# Mutations at the interface between an antibody Fv and the flagellar chaperone FliS

Target, the flagellar export chaperone FliS from Nitrospirota: MQTATLNHQPEGMVSDRVKIVTMLYDGAINFIIKAKEKLEVGDTVGKTHFIKKTSAIVTELANSLNMDGGEIAINLKNLYDFVLERLIKAEINNSMDALNDAEKVMEILRGSWQEMQEVKQV

Binder, the starting antibody Fv (HC, heavy-chain variable domain; LC, light-chain variable domain): VH: EVQLQQSGAELVRPGALVKLSCKASGFNLKFYFIHWVKQRPEQGLELIGWIFAGIRHSIYDPKFQDKASITADTSSNTAYLQLSSLTSEDTAVYYCARRSGGTLSYWGQGTTLTVSS VL: DIKMTQSPSSMSASLGESVTITCKASRDISGDLSWYQQKPWKSPKTLIYYSNKLQDGVPSRFSGSGSGQDYSLTISSLESDDTATYYCLQNYLGDYTFGSGTKLELK

A model of the two together, with the target as the first chain:
Amino acid sequence: MQTATLNHQPEGMVSDRVKIVTMLYDGAINFIIKAKEKLEVGDTVGKTHFIKKTSAIVTELANSLNMDGGEIAINLKNLYDFVLERLIKAEINNSMDALNDAEKVMEILRGSWQEMQEVKQV
Amino acid sequence: EVQLQQSGAELVRPGALVKLSCKASGFNLKFYFIHWVKQRPEQGLELIGWIFAGIRHSIYDPKFQDKASITADTSSNTAYLQLSSLTSEDTAVYYCARRSGGTLSYWGQGTTLTVSS
Amino acid sequence: DIKMTQSPSSMSASLGESVTITCKASRDISGDLSWYQQKPWKSPKTLIYYSNKLQDGVPSRFSGSGSGQDYSLTISSLESDDTATYYCLQNYLGDYTFGSGTKLELK
């Protein structure tokens, strides 16, 4: 449902790419939370379902990196690869710790992106 | 510029405990992986382990999981390596290094640890 | 865990010659391998990353190659400054393992 954004379209100072990336972070975090909920109740099929959705989002984030972006892009690649490895561990070992690690990394990255969007400095 | 400044040389007795430090400047440790590497005299490089400081997630090579503890303090921008139950086999130079891509591109100057009775 | 077999352990060569150092992984590491040079009393320095990409500031006489399990570092037109110990490092899926090192001496 997209009716909530009709009168709140981004101003010309906020790129659509940044908005899309923020939405992907929010989606990934939400799917990790759902995977954790499924794991807590022993629903392994549901856990795997949400892990796969999270992995797809993180893979898209990794593939959209402009590696000509220097040290920041290189480090983002490292962090996305770490998250993907934690998701594999969570799937194979039913690891709540691995899901917690994945969530914490995505939260840190989301906070960094939101901060950059809200700071209007040259 | 990116720099890793390690603590000074240590001379300790067998059975002691030592904590080595690796202070980062030019970048925020919270977002980076720090590796610790051991090199005994005239020997090769051995990975001890690494930490992602932002969530304090540490990984150890099996040879070191009962010997080493890797921690970080993001408020002081410093990573730490603690070594316990020291023996002469722990006499080595210890390096910290920051991951950049799949490589270790920024290295500290090394800390010499000597374990002597 | 991934084991790395580096060879030779030491070698001597003359100025101007070419040498090749090899690393073999216990499984396919998909090119996730880097090469380092370490001179006495110095921290290691990156030469090659992603198996065949030259680090900025490193002379083009250093080159890397390989795929799957088998990787090599070639140093052409050897100079006296190349006297050092060389290491490979694999980083496949976040698992990090050094090779045992190759001491290179020039005659």
């Amino acid at each position: 449902m997209q009716t909530a954004t009709l009168n709140h379209q981004p101003e010309g100072m906020v790129s659509d790419r940044v908005k899309i990336v923020t939405m992907l972070y929010d989606g990934a975090i939400n799917f990790i939370i759902k995977a954790k909920e499924k794991l807590e109740v022993g629903d392994t099929v549901g856990k795997t379902h949400f892990i796969k959705k999270t992995s797809a989002i993180v893979t898209e984030l990794a593939n959209s990196l402009n590696m000509d972006g220097g040290e920041i892009a290189i480090n983002l690649k490292n962090l996305y690869d770490f998250v993907l490895e934690r998701l594999i561990k969570a799937e194979i070992n039913n690891s709540m710790d691995a899901l917690n690690d994945a969530e914490k990394v995505m939260e840190i990255l989301r906070g960094s992106w939101q901060e950059m969007q809200e700071v209007k400095q040259v | 510029e990116v720099q890793l400044q390690q603590s000074g040389a240590e001379l300790v007795r067998p059975g002691a405990l030592v904590k080595l430090s690796c202070k980062a400047s030019g970048f925020n440790l919270k977002f980076y992986f720090i590796h610790w590497v051991k090199q005994r005299p005239e020997q090769g490089l051995e990975l001890i382990g690494w930490i992602f400081a932002g969530i304090r997630h540490s990984i150890y090579d099996p040879k070191f999981q009962d010997k080493a503890s890797i921690t970080a303090d993001t408020s002081s921008n410093t990573a730490y390596l603690q070594l316990s139950s020291l023996t002469s086999e722990d006499t080595a130079v210890y390096y910290c290094a920051r991951r950049s891509g799949g490589t270790l591109s920024y290295w500290g100057q090394g800390t010499t640890l000597t374990v002597s009775s | 865990d991934i084991k790395m077999t580096q060879s030779p352990s030491s070698m001597s060569a003359s100025l101007g010659e070419s040498v090749t150092i090899t690393c073999k992984a216990s499984r396919d590491i998909s090119g996730d391998l880097s090469w380092y040079q370490q001179k006495p009393w110095k921290s290691p320095k990156t030469l090659i990353y992603y198996s065949n990409k030259l680090q900025d500031g490193v002379p083009s006489r250093f080159s890397g190659s390989g795929s799957g399990q088998d990787y090599s570092l070639t140093i052409s037109s050897l100079e006296s400054d190349d006297t050092a110990t060389y290491y490979c490092l694999q980083n496949y899926l976040g698992d990090y393992t050094f090779g045992s090192g190759t001491k290179l001496e020039l005659k």

Residues were numbered sequentially along each chain as shown, not by an antibody numbering scheme. Structures and binding changes alike were computed by a model that scored predicted interfaces; nothing was measured.

## The helical site and the starting contacts

FliS proteins are known as chaperones of flagellin. The site lay on target helices and combined three kinds of surface: a nonpolar one (Leu79, Phe82, Val105, Ile108), an acidic one (Glu71, Asp81, Glu85, Asp101) and a basic one (Arg86, Lys89, Lys104).

In the starting model, HC carried the contacts. From CDR1, Lys30 and Phe31 lay against target Ile108, the backbone of Phe31 hydrogen-bonded to Asn75, Tyr32 covered Asn75, and Phe33 met Asn78, Leu79 and Phe82. From CDR2, Trp50, Phe52 and Ile55 covered nonpolar target side chains, while His57 hydrogen-bonded to Asp101. In CDR3, Arg98 formed a salt bridge with Glu71, Ser100 and Tyr106 hydrogen-bonded to the same glutamate, and the backbone of Gly101 hydrogen-bonded to Asn78.

Each mutant below was compared with the template, meaning the best-scoring design up to that point.

## The CDR3 loops of HC and LC

The first mutation was HC Gly102Leu, in CDR3. Its predicted effect on binding had no clear direction, and the template was kept. Neither glycine nor leucine at this position held a lasting contact with the target. The hydrogen bond from HC Tyr106 to target Glu71 disappeared from the model, yet the prediction hardly moved. Position 102 therefore appeared to have little direct bearing on the target.

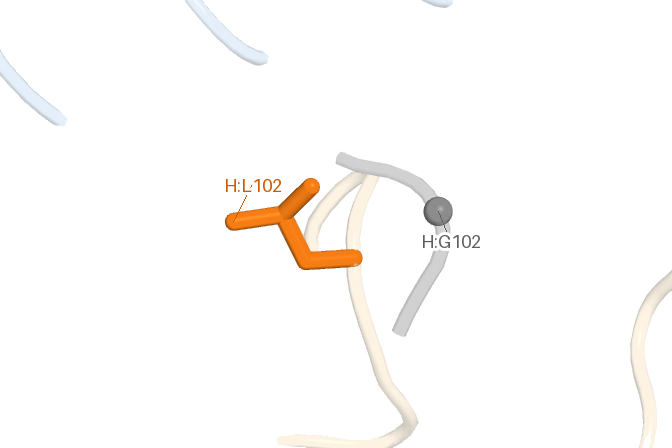
Close-up of HC Gly102Leu, with the old side chain in gray, the new one in orange and target residues in blue; no target residue is close enough to be drawn. In every panel, a dashed line is a polar contact in that particular model; the text counts only contacts that most of the models share.

The next mutation was LC Asp93 in place of asparagine or any other residue found there before, written from the starting sequence as LC Leu93Asp, in CDR3. Binding was predicted to improve relative to the template, and the mutant became the new template. Neither the leucine nor the aspartate made a lasting contact with the target, so the contacts did not explain the gain. An acidic side chain might have been favoured by the basic target residues Arg86 and Lys89, but the model at this stage showed no such pairing.

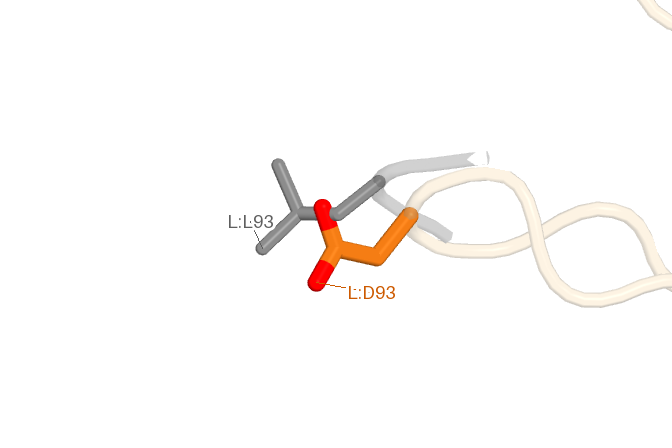
Close-up of LC Leu93Asp; no target residue is close enough to be drawn.

## HC CDR1 and the far side of HC CDR3

The double mutant HC Lys30Asn/Phe31Val altered two neighbours in CDR1. Computationally, it bound far less favourably than the template, which was retained. Lys30 had lain against target Ile108; Phe31 had covered Ile108 and Ser112 while its backbone hydrogen-bonded to Asn75. The model could not place either replacement reliably. Both new side chains were smaller, which probably reduced the cover over Ile108, but the pair did not show which mutation did the damage.

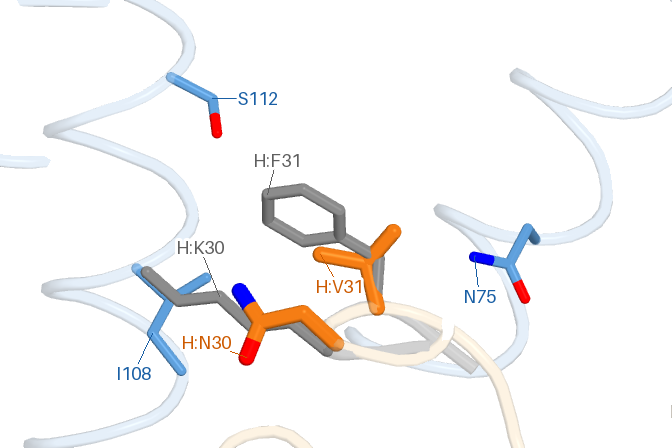
Close-up of HC Lys30Asn/Phe31Val, with target residues Asn75, Ile108 and Ser112 drawn.

HC Thr103Ala, in CDR3, followed. The predicted direction of binding was downward, and the template stood. Thr103 had made no lasting contact with the target, and the position of the alanine was uncertain in the model. The contacts therefore gave no reason for the loss.

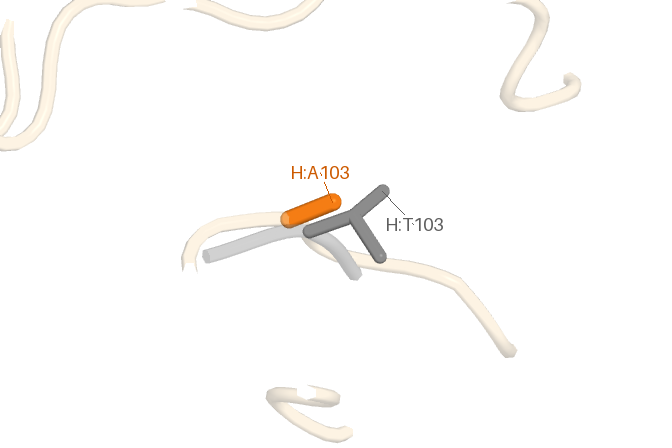
Close-up of HC Thr103Ala; no target residue is close enough to be drawn.

HC Tyr106Glu, at the far end of the same loop, was predicted to weaken binding greatly relative to the template, so it was not carried forward. In the template, Tyr106 rested against target Glu71. The glutamate had no dependable placement. The likely reason was charge: the mutation set one acidic side chain near another, where the two would be expected to repel.

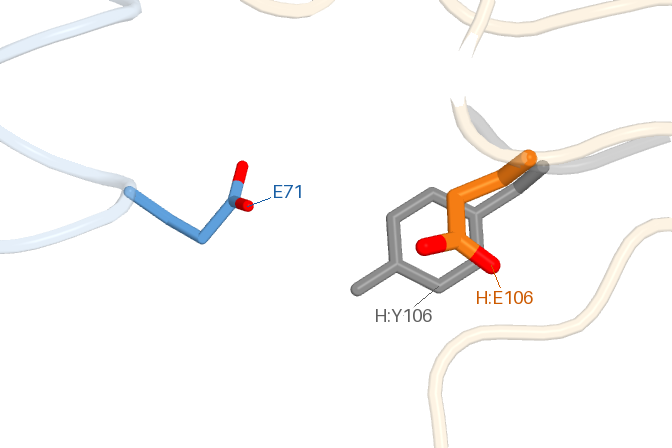
Close-up of HC Tyr106Glu, with target residue Glu71 drawn.

## HC CDR2 and the start of HC CDR3

In CDR2, the mutation was HC Ile55Thr. Computationally, this mutant compared very unfavourably with the template, which remained in place. Ile55 had sat among target Phe82, Asp101, Lys104 and Val105, and the model did not settle on a position for the threonine. A plausible reason was polarity, since threonine brought a hydroxyl group to a place where isoleucine had offered only nonpolar surface to Phe82 and Val105.

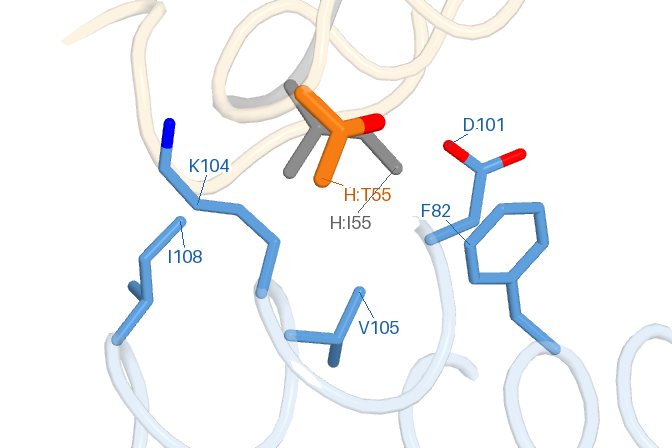
Close-up of HC Ile55Thr, with target residues Phe82, Asp101, Lys104, Val105 and Ile108 drawn.

HC Arg99Gln returned to CDR3. The predicted change in binding was strongly downward, and the mutant was set aside. This was more than the template's contacts would suggest, because Arg99 only grazed target Asn78, and the glutamine could not be placed with confidence. Loss of the positive charge on a surface that included Glu71, Asp81 and Glu85 was a possible cause, though no salt bridge from Arg99 was present in this template.

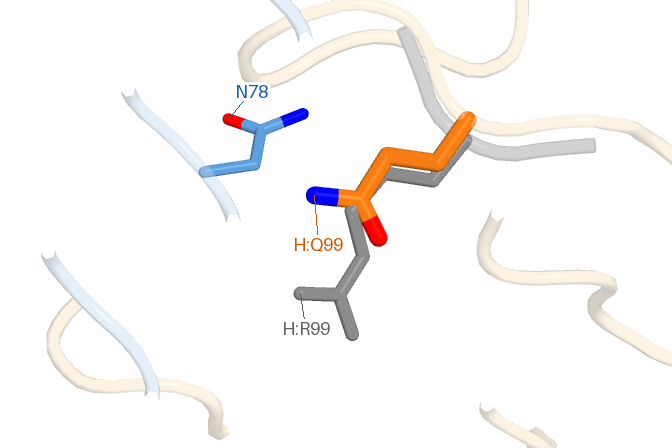
Close-up of HC Arg99Gln, with target residue Asn78 drawn.

HC Ser100Tyr changed the adjacent residue. Binding was predicted to weaken relative to the template, and the serine was kept. Ser100 had hydrogen-bonded to target Glu71. The tyrosine instead lay against Glu71 and Ile74, so the mutant gained nonpolar contact and lost a polar one. The prediction suggested that this exchange was unfavourable, perhaps because an acidic partner is better met by a hydrogen bond than by an aromatic ring.

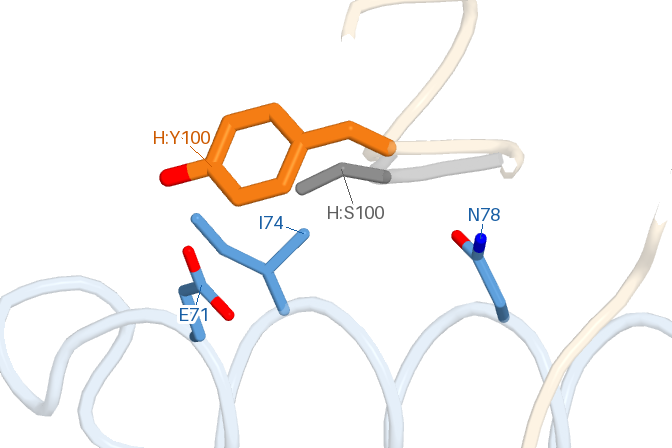
Close-up of HC Ser100Tyr, with target residues Glu71, Ile74 and Asn78 drawn.

## HC Phe31, alone and with Tyr106

HC Phe31Ile tested a single CDR1 position. Computationally, the mutant bound less favourably than the template, which was kept. The backbone hydrogen bond from residue 31 to target Asn75 survived, but the contacts with Ile108 and Ser112 were lost. The cost therefore seemed to come from the side chain: isoleucine is nonpolar, but smaller than phenylalanine and not aromatic.

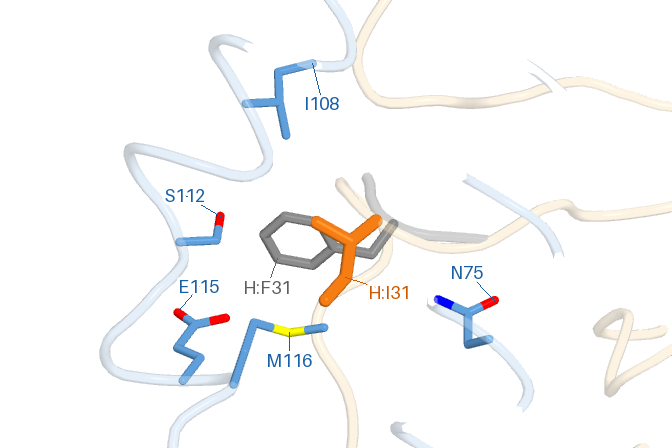
Close-up of HC Phe31Ile, with target residues Asn75, Ile108, Ser112, Glu115 and Met116 drawn.

The double mutant HC Phe31Ile/Tyr106Phe kept that mutation and added one in CDR3. The predicted direction was again downward, and the template did not change. Ile31 behaved as it had alone, keeping only the backbone hydrogen bond to Asn75. Phe106 still lay against target Glu71, as Tyr106 had. Since Phe31Ile was unfavourable by itself, this result did not reveal what Tyr106Phe would do alone.

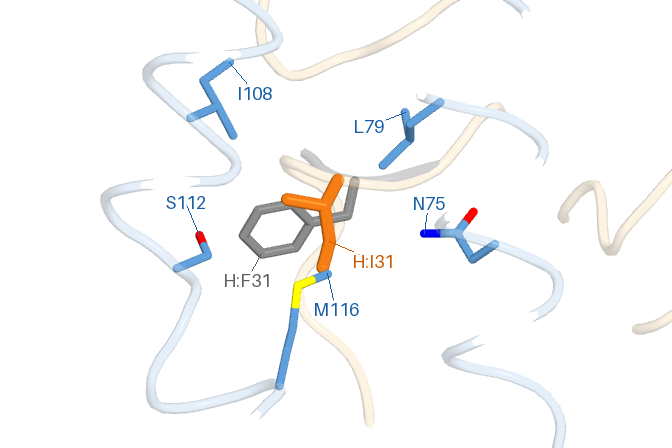
Close-up of HC Phe31Ile in the double mutant with Tyr106Phe, with target residues Asn75, Leu79, Ile108, Ser112 and Met116 drawn.

## The centre of HC CDR3 with LC CDR1 and CDR2

The next mutant, HC Gly101Leu/LC Asp32Lys, joined a change in HC CDR3 to one in LC CDR1. Its binding was predicted to improve relative to the template, and both mutations were carried forward. Gly101 had only brushed target Ile74 and Asn78; Leu101 covered Ile74 and made a backbone hydrogen bond to Asn78. LC position 32 had no lasting contact before or after.

The binder also shifted on the target. HC Arg99 gained a salt bridge with Glu85, LC Arg27 reached Ile92 and LC Tyr92 reached Ile88, while HC Lys30 and Phe31 lost their contacts with Ile108, and Phe31 its hydrogen bond to Asn75. Added nonpolar contact at Ile74 probably helped, but the two mutations were never separated.

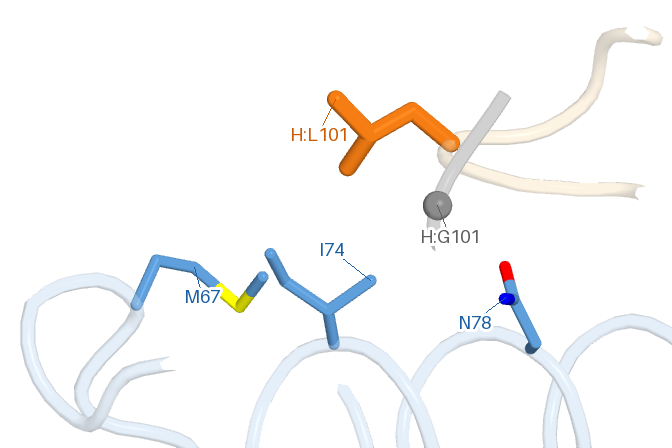
Close-up of HC Gly101Leu, with target residues Met67, Ile74 and Asn78 drawn.

HC Arg99Met/LC Tyr50Phe changed two polar contacts in the shifted arrangement. Computationally, it bound far less favourably than the template, which was retained. Arg99 had held a salt bridge with target Glu85, and LC Tyr50, in CDR2, a hydrogen bond to Asp81. Neither replacement had a trustworthy position. Methionine has no charge and phenylalanine lacks the tyrosine hydroxyl, so both polar contacts were probably forfeited, in proportions the double mutant could not show.

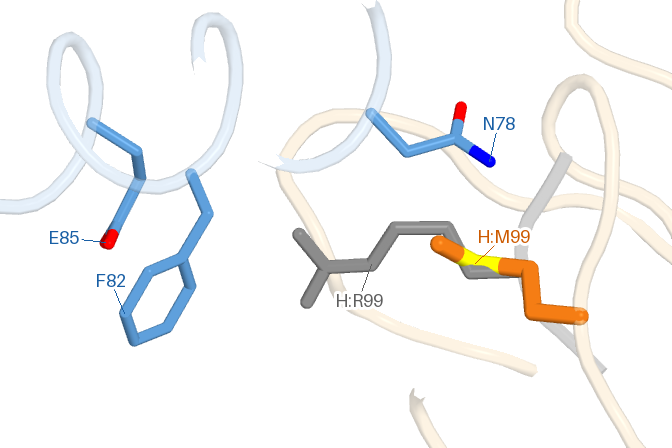
Close-up of HC Arg99Met, with target residues Asn78, Phe82 and Glu85 drawn.

## HC CDR2 over Ile108

HC Ile55Ala revisited a CDR2 position in the new arrangement. The predicted direction of binding was upward, and alanine entered the template. Ile55 had touched target Lys104 and Ile108; Ala55 kept only Ile108. Elsewhere, HC Phe31 reached Ser112 and Met116 and Phe33 reached Val105, while LC Arg27 lost Ile92. The smaller side chain may have let these aromatic residues sit closer. Alanine, unlike the threonine tried earlier, is also nonpolar, although that mutant had been built on a different template.

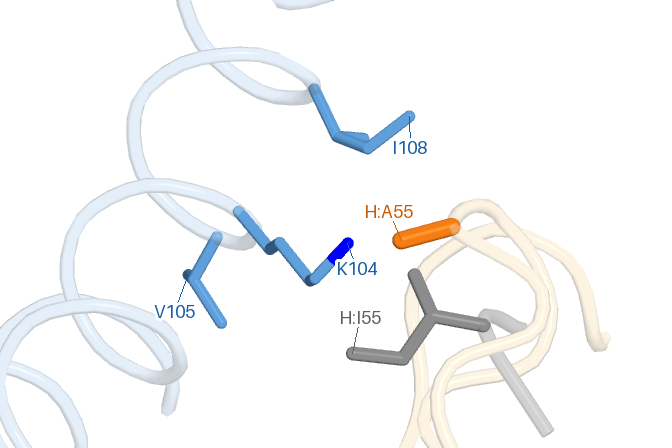
Close-up of HC Ile55Ala, with target residues Lys104, Val105 and Ile108 drawn.

HC Gly54Ala altered the neighbouring residue. Binding was predicted to improve relative to the template, and this mutation too was carried forward. Gly54 had come only marginally near target Ile108, whereas Ala54 rested against it. The added methyl group probably supplied a little more nonpolar contact.

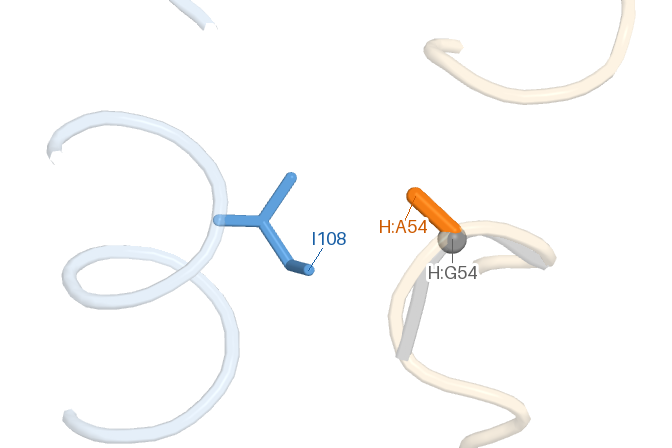
Close-up of HC Gly54Ala, with target residue Ile108 drawn.

## HC Arg99 and LC Asp95

HC Arg99Leu tested the arginine without a companion mutation. Computationally, the mutant compared very unfavourably with the template, and the arginine stayed. Arg99 had formed a salt bridge with target Glu85, hydrogen-bonded to Asn78 and covered Asn78 and Phe82. Leu99 kept only the backbone hydrogen bond to Asn78, and HC Phe31 and Phe33 lost their contacts with Ile108 and Val105. Leucine is nonpolar but uncharged, so the missing charge was the likeliest reason.

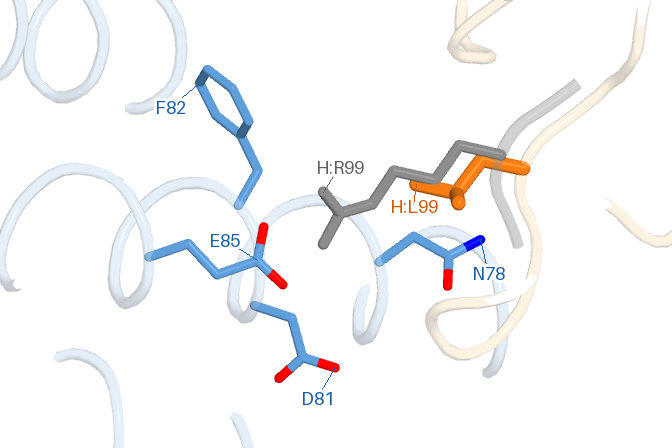
Close-up of HC Arg99Leu, with target residues Asn78, Asp81, Phe82 and Glu85 drawn.

LC Asp95Leu, in CDR3, was predicted to bind less well than the template, which was kept. Asp95 had formed salt bridges with target Arg86 and Lys89; the leucine made only slight contact with Arg86. The loss fitted the removal of a negative charge facing two positive ones.

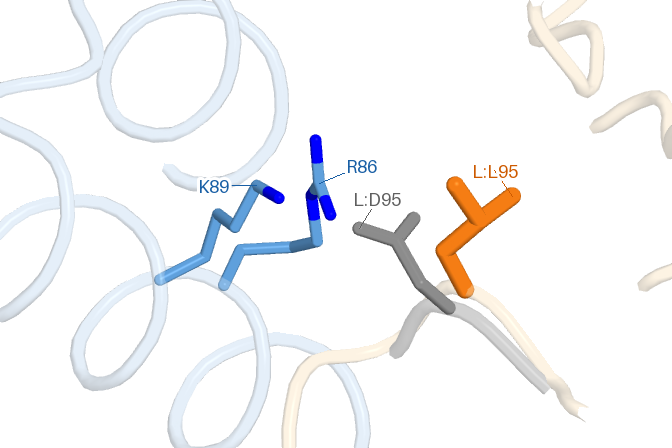
Close-up of LC Asp95Leu, with target residues Arg86 and Lys89 drawn.

## The final design

The overall best was the template carrying HC Gly54Ala, Ile55Ala and Gly101Leu with LC Asp32Lys and Leu93Asp. It was predicted to bind far better than the starting design, though whether it binds in reality is unknown.

Final binder: VH: EVQLQQSGAELVRPGALVKLSCKASGFNLKFYFIHWVKQRPEQGLELIGWIFAAARHSIYDPKFQDKASITADTSSNTAYLQLSSLTSEDTAVYYCARRSLGTLSYWGQGTTLTVSS VL: DIKMTQSPSSMSASLGESVTITCKASRDISGKLSWYQQKPWKSPKTLIYYSNKLQDGVPSRFSGSGSGQDYSLTISSLESDDTATYYCLQNYDGDYTFGSGTKLELK

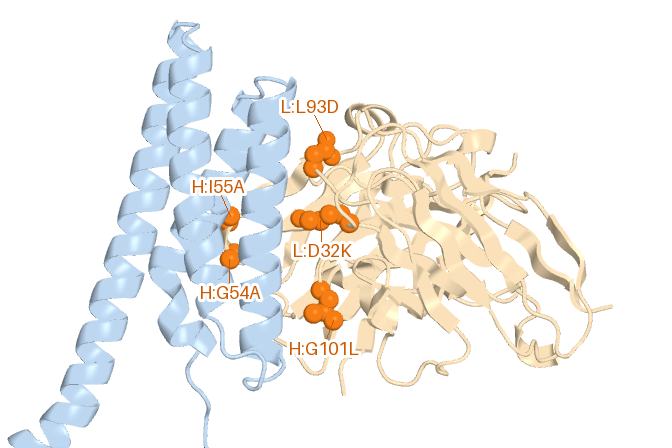
The whole final complex, with the target in pale blue, the binder in pale orange and the side chains that differ from the start shown as orange spheres.

## What this target wants from a binder

The predictions favoured a large aromatic residue at HC 31, over target Ile108 and Ser112. Isoleucine there was unfavourable alone, and valine was unfavourable alongside Lys30Asn. HC Phe33, Trp50 and Phe52 covered the neighbouring nonpolar surface in the final model but were never mutated. Beside them, small nonpolar residues were favoured at HC 54 and 55, and a polar threonine at 55 was not, with the caution that it was tried in an earlier arrangement.

The acidic surface called for positive charge and hydrogen bonding. HC Arg99 stood out: glutamine and leucine were each strongly unfavourable, as was methionine combined with LC Tyr50Phe. That combination leaves the value of LC Tyr50 open, although its hydrogen bond to Asp81 persisted in the final model. Near Glu71, the predictions favoured serine over tyrosine at HC 100 and advised against an acidic residue at HC 106. HC Arg98 kept its salt bridge with Glu71 but was not tested.

The basic surface called for acidic residues on LC. Asp95 paired with Arg86 and Lys89, and leucine was a poor substitute. Asp93 was favoured before any contact accounted for it; in the final model its backbone hydrogen-bonded to Arg86 and the residue lay against Lys89.

Leucine at HC 101 suited Ile74, but its benefit remained tied to LC Asp32Lys. HC 102 tolerated change, whereas HC 103 favoured threonine over alanine for reasons the contacts did not show. Overall, the predictions advised matching charge with opposite charge, keeping aromatic bulk over Ile108, and avoiding the loss of Arg99.